The starting design is an antibody Fv directed at a nitroreductase/quinone reductase family protein from Actinomycetes.

Target sequence: MWARVFATGRTPWPVATLEVIGRKSGKPVRLPIIIADLEGERYLVSMLGEDTNWVRNVRAAEHRAVLLQRDRTAVRLDEVPVAHRAPIIKRYCKVATSGRVHIPVDPNAPIAAFEAIATGYPVFRIVPQA

Starting design: VH: QVQLVQSGAEVKKPGSSVKVSCKASGGTFSSNTINWVRQAPGQGLEWMGGIIPIFDYANYAQKFQGRVTITADKSTSTAYMELSSLRSEDTAVYYCARIYSFEDDPIDGMDVWGQGTTVTVSS VL: QSVLTQPPSASGTPGQRVTISCSGSSSNIGGGYVNWYQQLPGTAPKLLIYDNDERPSGVPDRFSGSKSGTSASLAISGLQSEDEADYYCAANPNGPYTEVFGGGIKLTVL

Co-folded model of the target and the binder:
Amino acid sequence: MWARVFATGRTPWPVATLEVIGRKSGKPVRLPIIIADLEGERYLVSMLGEDTNWVRNVRAAEHRAVLLQRDRTAVRLDEVPVAHRAPIIKRYCKVATSGRVHIPVDPNAPIAAFEAIATGYPVFRIVPQA
Amino acid sequence: QVQLVQSGAEVKKPGSSVKVSCKASGGTFSSNTINWVRQAPGQGLEWMGGIIPIFDYANYAQKFQGRVTITADKSTSTAYMELSSLRSEDTAVYYCARIYSFEDDPIDGMDVWGQGTTVTVSS
Amino acid sequence: QSVLTQPPSASGTPGQRVTISCSGSSSNIGGGYVNWYQQLPGTAPKLLIYDNDERPSGVPDRFSGSKSGTSASLAISGLQSEDEADYYCAANPNGPYTEVFGGGIKLTVL
Repeated sequence: MWARVFATGRTPWPVATLEVIGRKSGKPVRLPIIIADLEGERYLVSMLGEDTNWVRNVRAAEHRAVLLQRDRTAVRLDEVPVAHRAPIIKRYCKVATSGRVHIPVDPNAPIAAFEAIATGYPVFRIVPQA
Repeated sequence: QVQLVQSGAEVKKPGSSVKVSCKASGGTFSSNTINWVRQAPGQGLEWMGGIIPIFDYANYAQKFQGRVTITADKSTSTAYMELSSLRSEDTAVYYCARIYSFEDDPIDGMDVWGQGTTVTVSS
Repeated sequence: QSVLTQPPSASGTPGQRVTISCSGSSSNIGGGYVNWYQQLPGTAPKLLIYDNDERPSGVPDRFSGSKSGTSASLAISGLQSEDEADYYCAANPNGPYTEVFGGGIKLTVL
């Protein structure tokens, strides 16, 4: 799958590259990320919590970033209120197998378990910018 | 200060498999992206695939899809590349290399390389 | 079959400026970022330039990179005998977990 996608210039869903201006360097920084899809919307989840460089960079960059998949897409990363995070975090844990190591909830657990930890994991909605 | 140390040279028969290890020291393994690049005698560099250990996600060049498996063991800070159904054309030096990701000032290129592992496929 | 095309060889004399080219397409160089690798005989490759024009720590400023459209260039000013090596361009159109290499170019310093 990846090899076929690479040959066409596409990355496999759900993995993409996020590019954001580094808050200290002022230069673009790039990192791989996993996109969680839920009910027609796309989201990023910080599985390592609030205190990560990419989250700090996004917030410092007025929530502007570039998503690199097949093409470069300017995006706004709208922060999801804590009250609305749980279903997205649950979906993220099913898409991203490594999420179970860093998010201490079984992917099949009731939604209440995700609500209990939601404040610790920033969630951003991906909004393409023309 | 990251170093990548690879397993030793191997001599293999056609049709067999080889598994090369790449152990990282001196840095955070799970936040790196580990890539495998080979070089046949007198030839250029050829990317085979890579793994993102924090996501447990591997990708492969189309040429090697179905014959190569790349894995990582975060507990030992070691990546592995296994190539099956070996042919004489697979005789090469196999390198692992790091791309430094998930940090404040990442380098978007293979900035640390292992020493290489010579694999000879002959009957 | 390299998707990035480099001439097979180049040469120069000490002190000269040499430019090494790399040609690709919109799906690699045009849509992504270009790295350059130096490989001295008998050694592993070394990252020389990343993100089109950035130098890692320890790489002299006489090495510079540039990108225009679907082509990239590595310039070496003040050529030295130790610059005799193979040089590879590479593109990472999908970010830090993939590379597409050029065929390499042997630079001879006369």

All structures and binding effects here come from computation, not measurement. Binder residues carry HC (heavy chain) or LC (light chain), unprefixed residues are the target's, and numbering is sequential along each chain.

CDR-H2 covers a nonpolar patch, with HC I52, HC I54 and HC F55 spread over P32, I33, I34, M47 and L48. CDR-H3 sets HC F102 against L31 and P32, while HC D104 pairs with R23 and K24. HC D108, LC Y33 and LC D51 converge on R30, LC E54 pairs with K27, and CDR-L3 lies near T17.

## Design 1

HC F55S shrinks a side chain resting on P32, I33, I34 and M47, while HC N59Q and LC V100I alter residues without steady contacts. The variant shows far poorer predicted binding. No reliable pose emerges, plausibly because serine cannot cover the nonpolar patch.

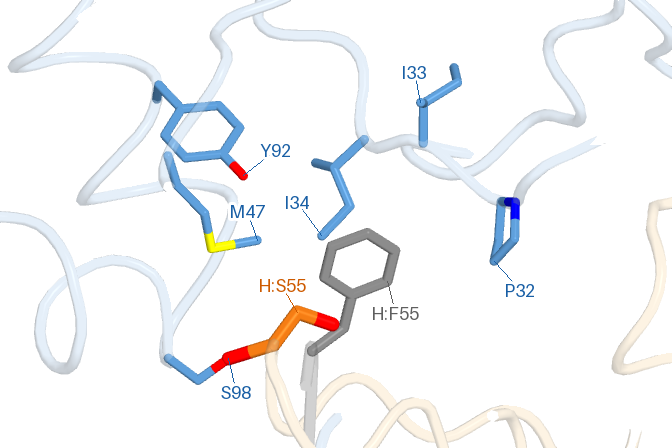
HC F55S beside P32, I33, I34 and M47, with the old side chain gray, the new one orange and target residues blue. Here and below, any dashes link polar atoms that lie close in one sampled model; only those that persist from model to model count as bonds in the text.

## Design 2

LC D51E lengthens a salt-bridge partner of R30, and LC T98G strips a noncontacting side chain. Together they yield a binder predicted to grip about as firmly as the current lead, still the starting design. The pose shifts, losing that bridge and two hydrogen bonds from LC Y33. New bonds from LC N92 to R30 may compensate.

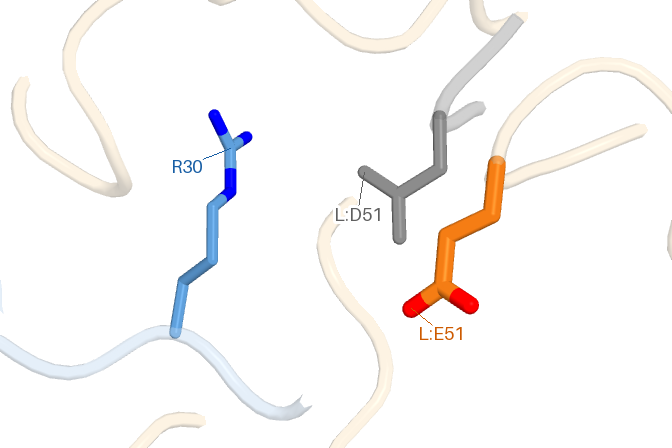
LC D51E beside R30.

## Design 3

HC F55T replaces the ring on the P32 patch, HC E103Q changes a residue grazing N53, and LC T98N changes one without steady contacts. With these mutations, the Fv is expected to bind much less strongly. It cannot be placed confidently. Threonine, like serine, is probably too small for the patch.

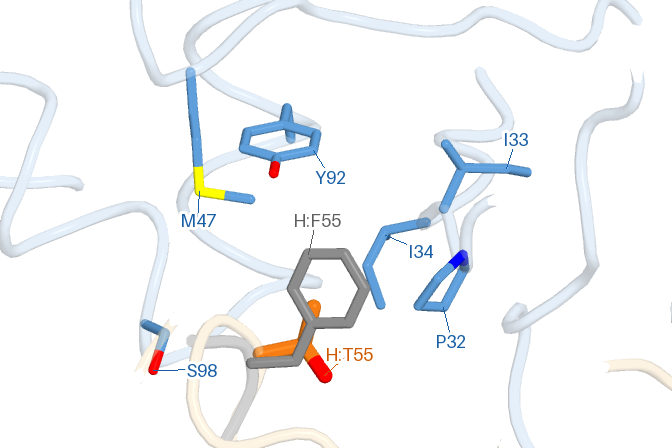
HC F55T beside P32, I33, I34 and M47.

## Design 4

LC Y97 touches T11, V15 and P32 and hydrogen-bonds to T17. LC Y97F removes its hydroxyl, alongside HC I107P at a noncontacting position. Predicted binding is essentially unchanged. In a shifted pose LC F97 keeps only P32, but HC Y100 settles against L31 and P32, perhaps offsetting the loss.

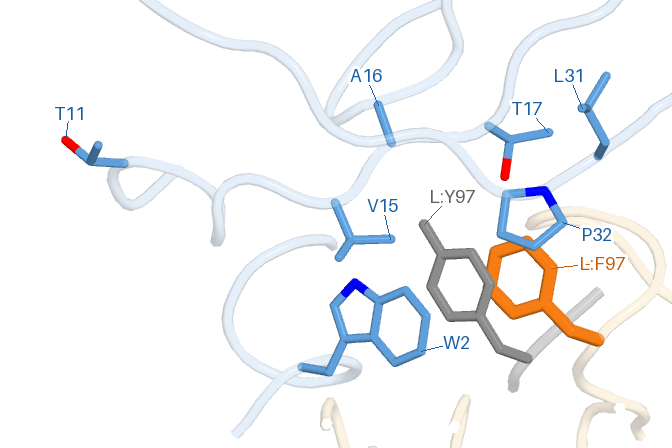
LC Y97F with T11, V15, T17 and P32.

## Design 5

HC F55H changes the ring on the P32 patch, LC Y33Q replaces a hydrogen-bond partner of E19, R30 and R72, and HC N59L alters an unengaged residue. The modelled grip is about as firm as the current lead's. HC H55 retains P32 and I34 and bonds to the P32 backbone, suggesting that a polar ring can serve here. LC Q33 loses all three hydrogen bonds, while HC L59 picks up F6 and P12.

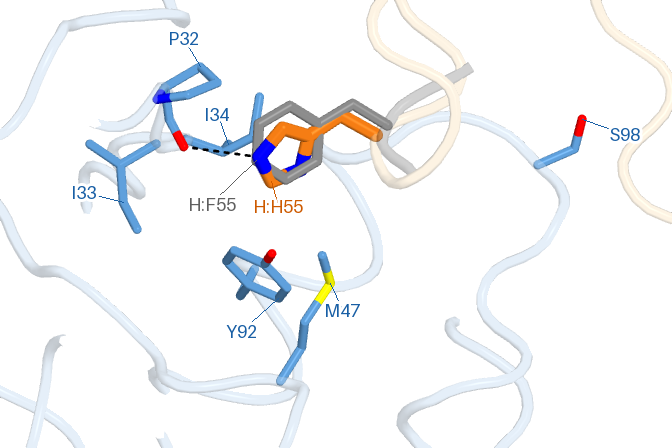
HC F55H among P32, I33, I34 and M47.

## Design 6

HC F55K puts a charge on the P32 patch, and LC G95H enlarges a residue that brushes T17. So mutated, the Fv is predicted to bind far less strongly, with no dependable pose. Burying lysine is likely costly, though losing the flexible glycine may also matter.

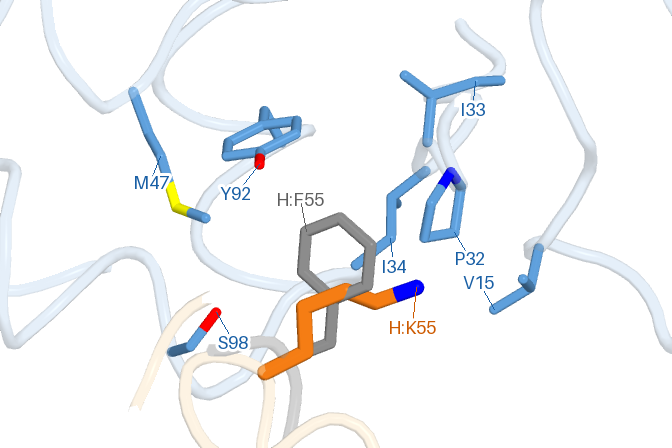
HC F55K, overlaid on the earlier design's pose, near P32, I34 and M47.

## Design 7

HC I54H changes the residue against M47 and L48, HC Y57W enlarges the ring on P12 and V15, and LC V100W adds bulk at a noncontacting site. The variant shows poorer computed binding. HC H54 keeps its packing but loses a backbone hydrogen bond to S98, and HC W57 trades P12 for W13. Histidine may suit the nonpolar neighbors less well, but its effect is not isolated.

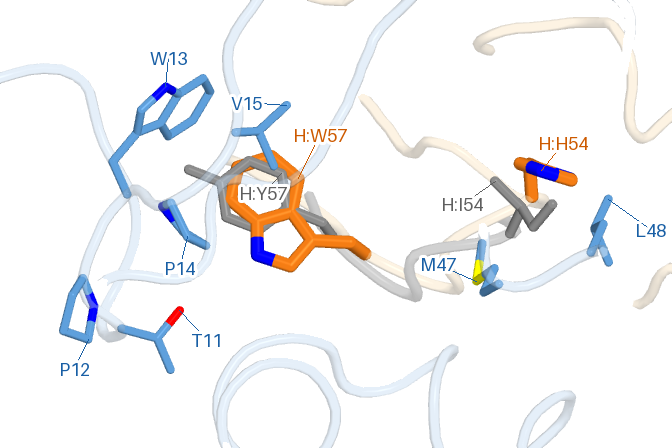
HC Y57W and HC I54H with P12, W13, V15, M47 and L48.

## Design 8

HC F55Y adds a hydroxyl over the P32 patch, HC D104N neutralizes the partner of R23 and K24, and LC Y33F removes the hydroxyl near E19, R30 and R72. They yield a binder expected to hold about as firmly as the current lead. The pose shifts, and the salt bridges of HC D104 and hydrogen bonds of LC Y33 disappear. HC Y55 keeps the whole patch and adds hydrogen bonds to P32 and S98, which may balance the losses.

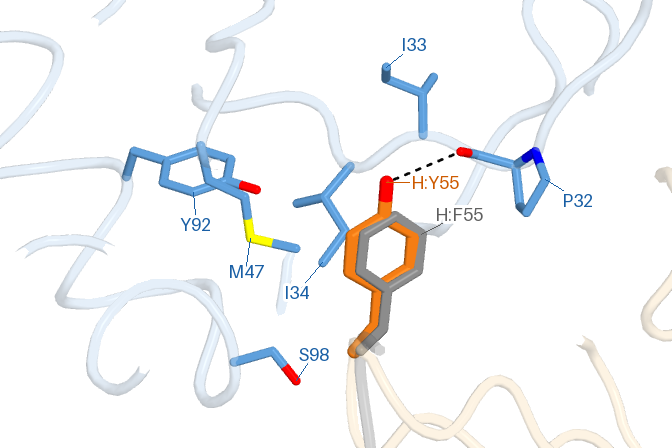
HC F55Y with P32, I33, I34, M47 and S98.

## Design 9

Three rings go: HC F55M on the P32 patch, HC Y57M on P12 and V15, and HC F102V on L31 and P32. With these mutations, the Fv should by prediction bind much less strongly. No convincing pose remains, suggesting that nonpolar character alone cannot replace these broad, flat surfaces.

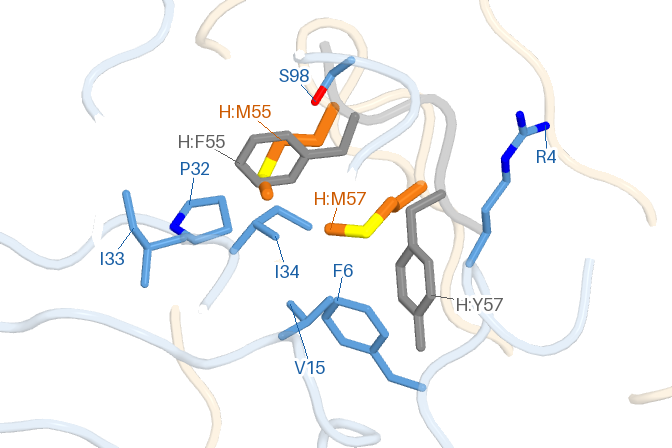
HC F55M and HC Y57M near V15, P32, I33 and I34.

## Design 10

HC E103D shortens a residue grazing N53, HC D105N neutralizes an unengaged one, and LC Y97F removes the hydroxyl near T17. The variant shows roughly unchanged predicted binding. LC F97 keeps its packing without the T17 bond. New hydrogen bonds, HC N105 to S25 and HC D104 to N57, may make up the difference.

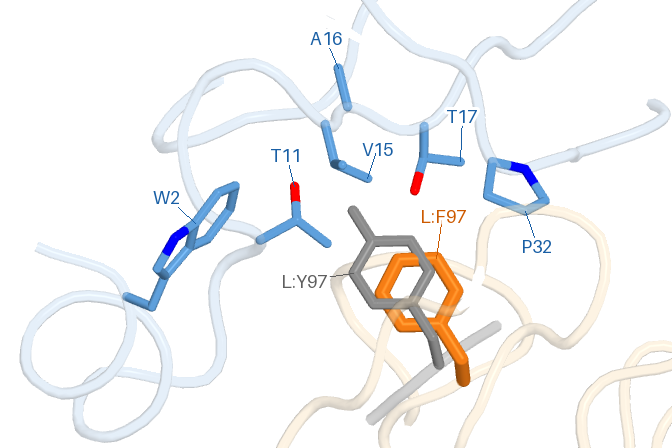
LC Y97F beside T11, V15, T17 and P32.

## Design 11

LC P96V changes a residue skimming T17 and P32, LC Y97H swaps the ring on T11, V15 and P32, and LC T98F enlarges a noncontacting neighbor. The computed grip about matches the current lead's. The pose shifts, with LC H97 moving onto L31 and P32 while LC V96 stays peripheral. This loop seems to accept several arrangements.

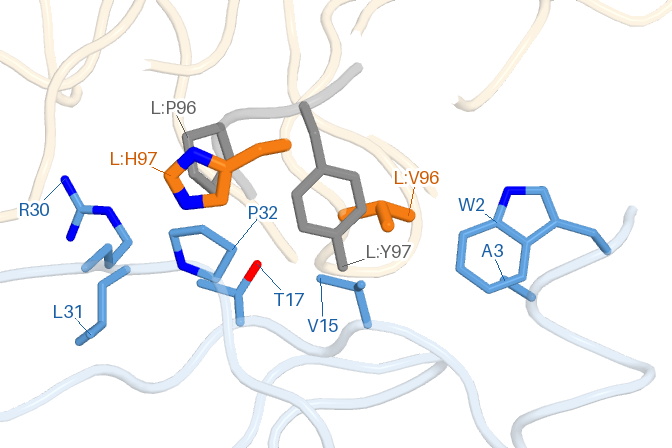
LC Y97H and LC P96V with V15, T17, L31 and P32.

## Design 12

HC I54H alters the contact with M47 and L48, joined by LC P93D at a noncontacting site and LC G95Q at the edge of T17. The Fv is then predicted to bind far less strongly. Without a reliable pose, contacts offer no explanation, though replacing both proline and glycine could reshape CDR-L3.

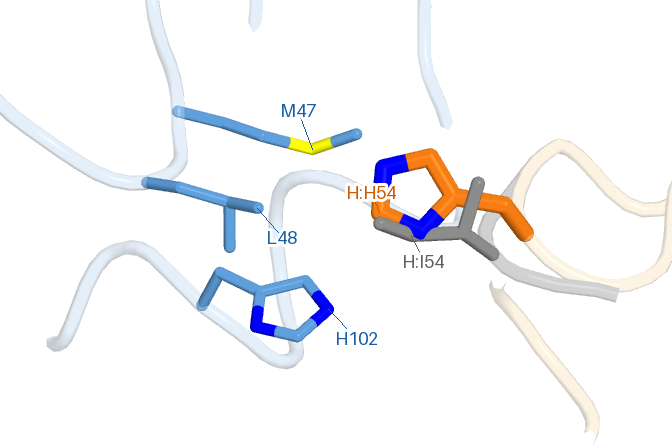
HC I54H near the target's M47, L48 and H102.

## Design 13

LC Y97Q removes the ring on T11, V15 and P32, and HC N59L changes an unengaged residue. The variant shows about the same modelled binding. LC Q97 still bonds to T17 and touches P32, so a ring appears dispensable here. HC L59 finds no steady partner this time.

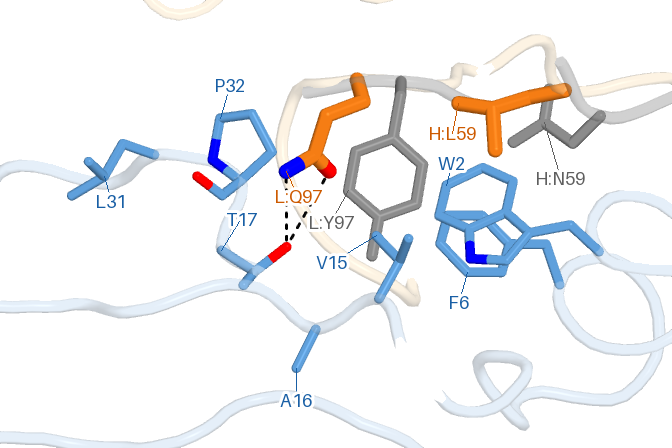
LC Y97Q and HC N59L with F6, V15, T17 and P32.

## Design 14

HC D108N neutralizes a salt-bridge partner of R30, LC P96V replaces the proline skimming T17 and P32, and LC Y97F drops the hydroxyl near T17. They yield a binder predicted to grip more firmly than the current lead, and all three carry forward.

HC N108 lies against R30 and hydrogen-bonds to the P28 backbone. LC V96 now contacts R30, L31 and P32, and LC F97 keeps its packing. Closer fit along this strand probably outweighs the lost salt bridges, which include HC D104 to K24. Both LC mutations appear earlier in neutral designs, so the gain may depend on HC D108N or on the combination.

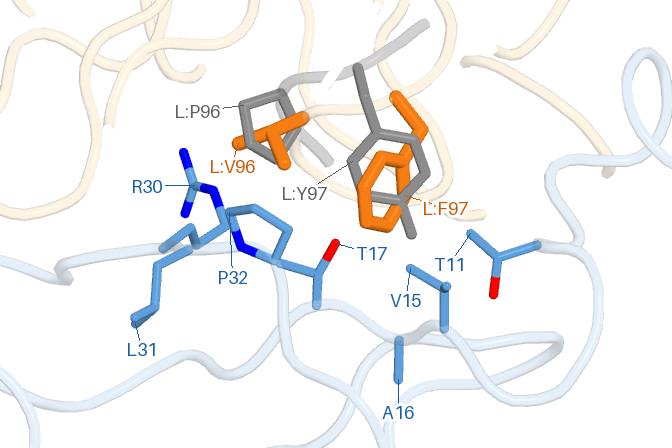
LC Y97F and LC P96V with V15, T17, R30, L31 and P32.

## Design 15

HC F102M replaces the ring on L31 and P32, HC E103D shortens a residue grazing V29 and N53, and HC N108D restores the charge beside P28 and R30. So changed, the Fv is expected to bind less strongly, and design 14 remains the current lead. HC D108 regains the salt bridge but loses the P28 bond, HC M102 reaches only L31, and LC V96 leaves R30. The bridge apparently cannot repay the looser fit along the strand.

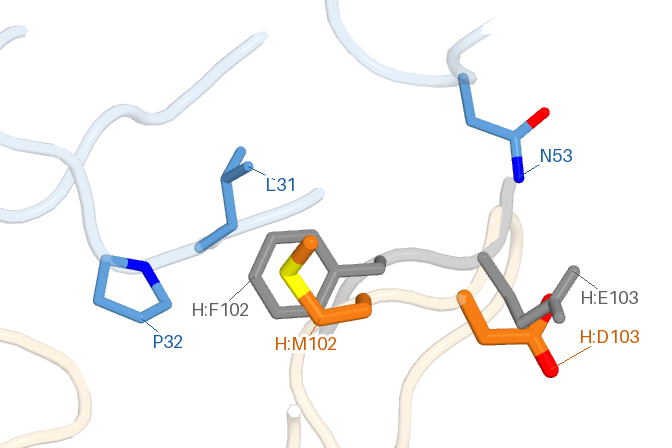
HC F102M and HC E103D with L31, P32 and N53.

## Design 16

HC P53V replaces a noncontacting CDR-H2 proline, and HC D105N neutralizes a residue resting on S25. The variant shows better predicted binding and becomes the current lead with both mutations.

HC V53 makes no steady contact and HC N105 only brushes V29, so their own contacts do not explain the gain. Nearby, HC D104 gains a hydrogen bond to S25 and HC P106 meets S25 and K27, while the R23 salt bridge and the packing of HC F102 are lost. CDR-H3 may simply seat better. HC D105N also appears in the neutral design 10, and neither mutation can be credited alone.

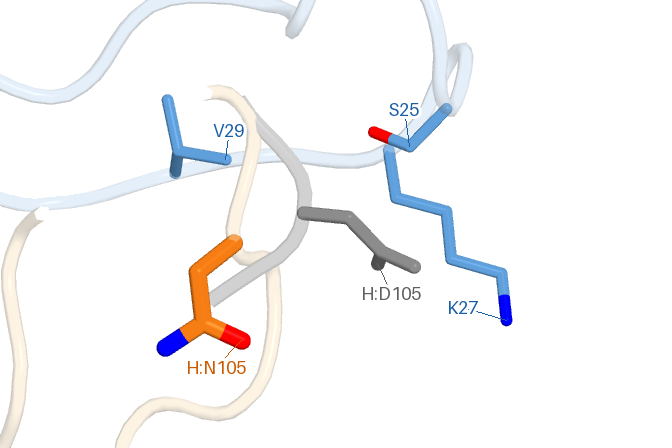
HC D105N near S25, K27 and V29.

## Design 17

HC I54T shrinks the residue on M47 and L48. HC D104S shortens one that now hydrogen-bonds to the backbone of R23, K24 and S25. The resulting binder is predicted to grip far less firmly than the current lead. Both new side chains make only glancing contact, and renewed packing by HC F102 does not rescue them. The likely cause is losing a nonpolar anchor and a polar one together.

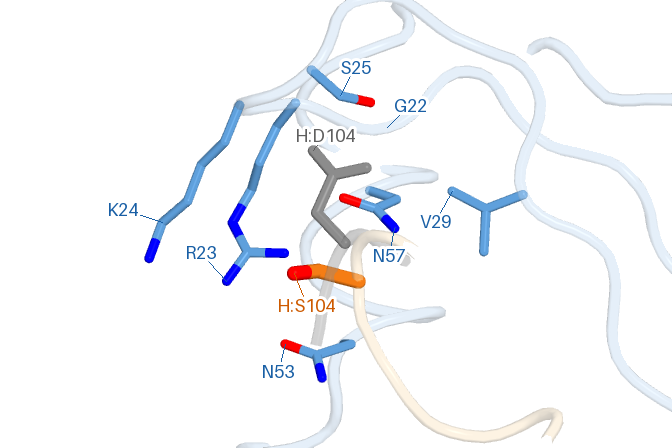
HC D104S with G22, R23, K24 and S25.

## The resulting binder

Design 16 is the best overall, carrying HC P53V, HC D105N, HC D108N, LC P96V and LC Y97F. Its predicted binding is far better than the starting design's, and its interface is modelled with confidence.

Final sequence: VH: QVQLVQSGAEVKKPGSSVKVSCKASGGTFSSNTINWVRQAPGQGLEWMGGIIVIFDYANYAQKFQGRVTITADKSTSTAYMELSSLRSEDTAVYYCARIYSFEDNPINGMDVWGQGTTVTVSS VL: QSVLTQPPSASGTPGQRVTISCSGSSSNIGGGYVNWYQQLPGTAPKLLIYDNDERPSGVPDRFSGSKSGTSASLAISGLQSEDEADYYCAANPNGVFTEVFGGGIKLTVL

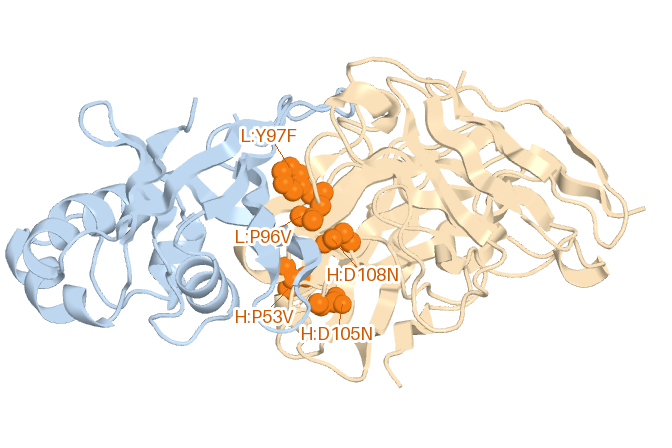
The whole final complex, with the target pale blue, the binder pale orange and side chains that differ from the start as orange spheres.

## What the target wants

The predictions favor a flat ring at HC 55 over P32, I33, I34 and M47. Phenylalanine, tyrosine and histidine are tolerated, whereas every design with serine, threonine, lysine or methionine there loses a reliable pose. Beside it they favor isoleucine at HC 54, against M47 and L48, over histidine or threonine.

In CDR-H3, they favor hydrogen bonds to the target backbone: aspartate at HC 104 for the R23 to S25 loop, and asparagine at HC 108 for P28 and R30. Asparagine at HC 104 is tolerated in the starting background. On the light chain, the best design places valine at LC 96 against R30 and P32 and keeps acids at LC 51 and LC 54 for R30 and K27, while LC 33 and LC 97 appear permissive.

Because mutations always come in groups, these preferences are inferences. The predictions argue most against removing the HC 55 ring, shrinking HC 54 and HC 104 together and, more tentatively, replacing LC G95.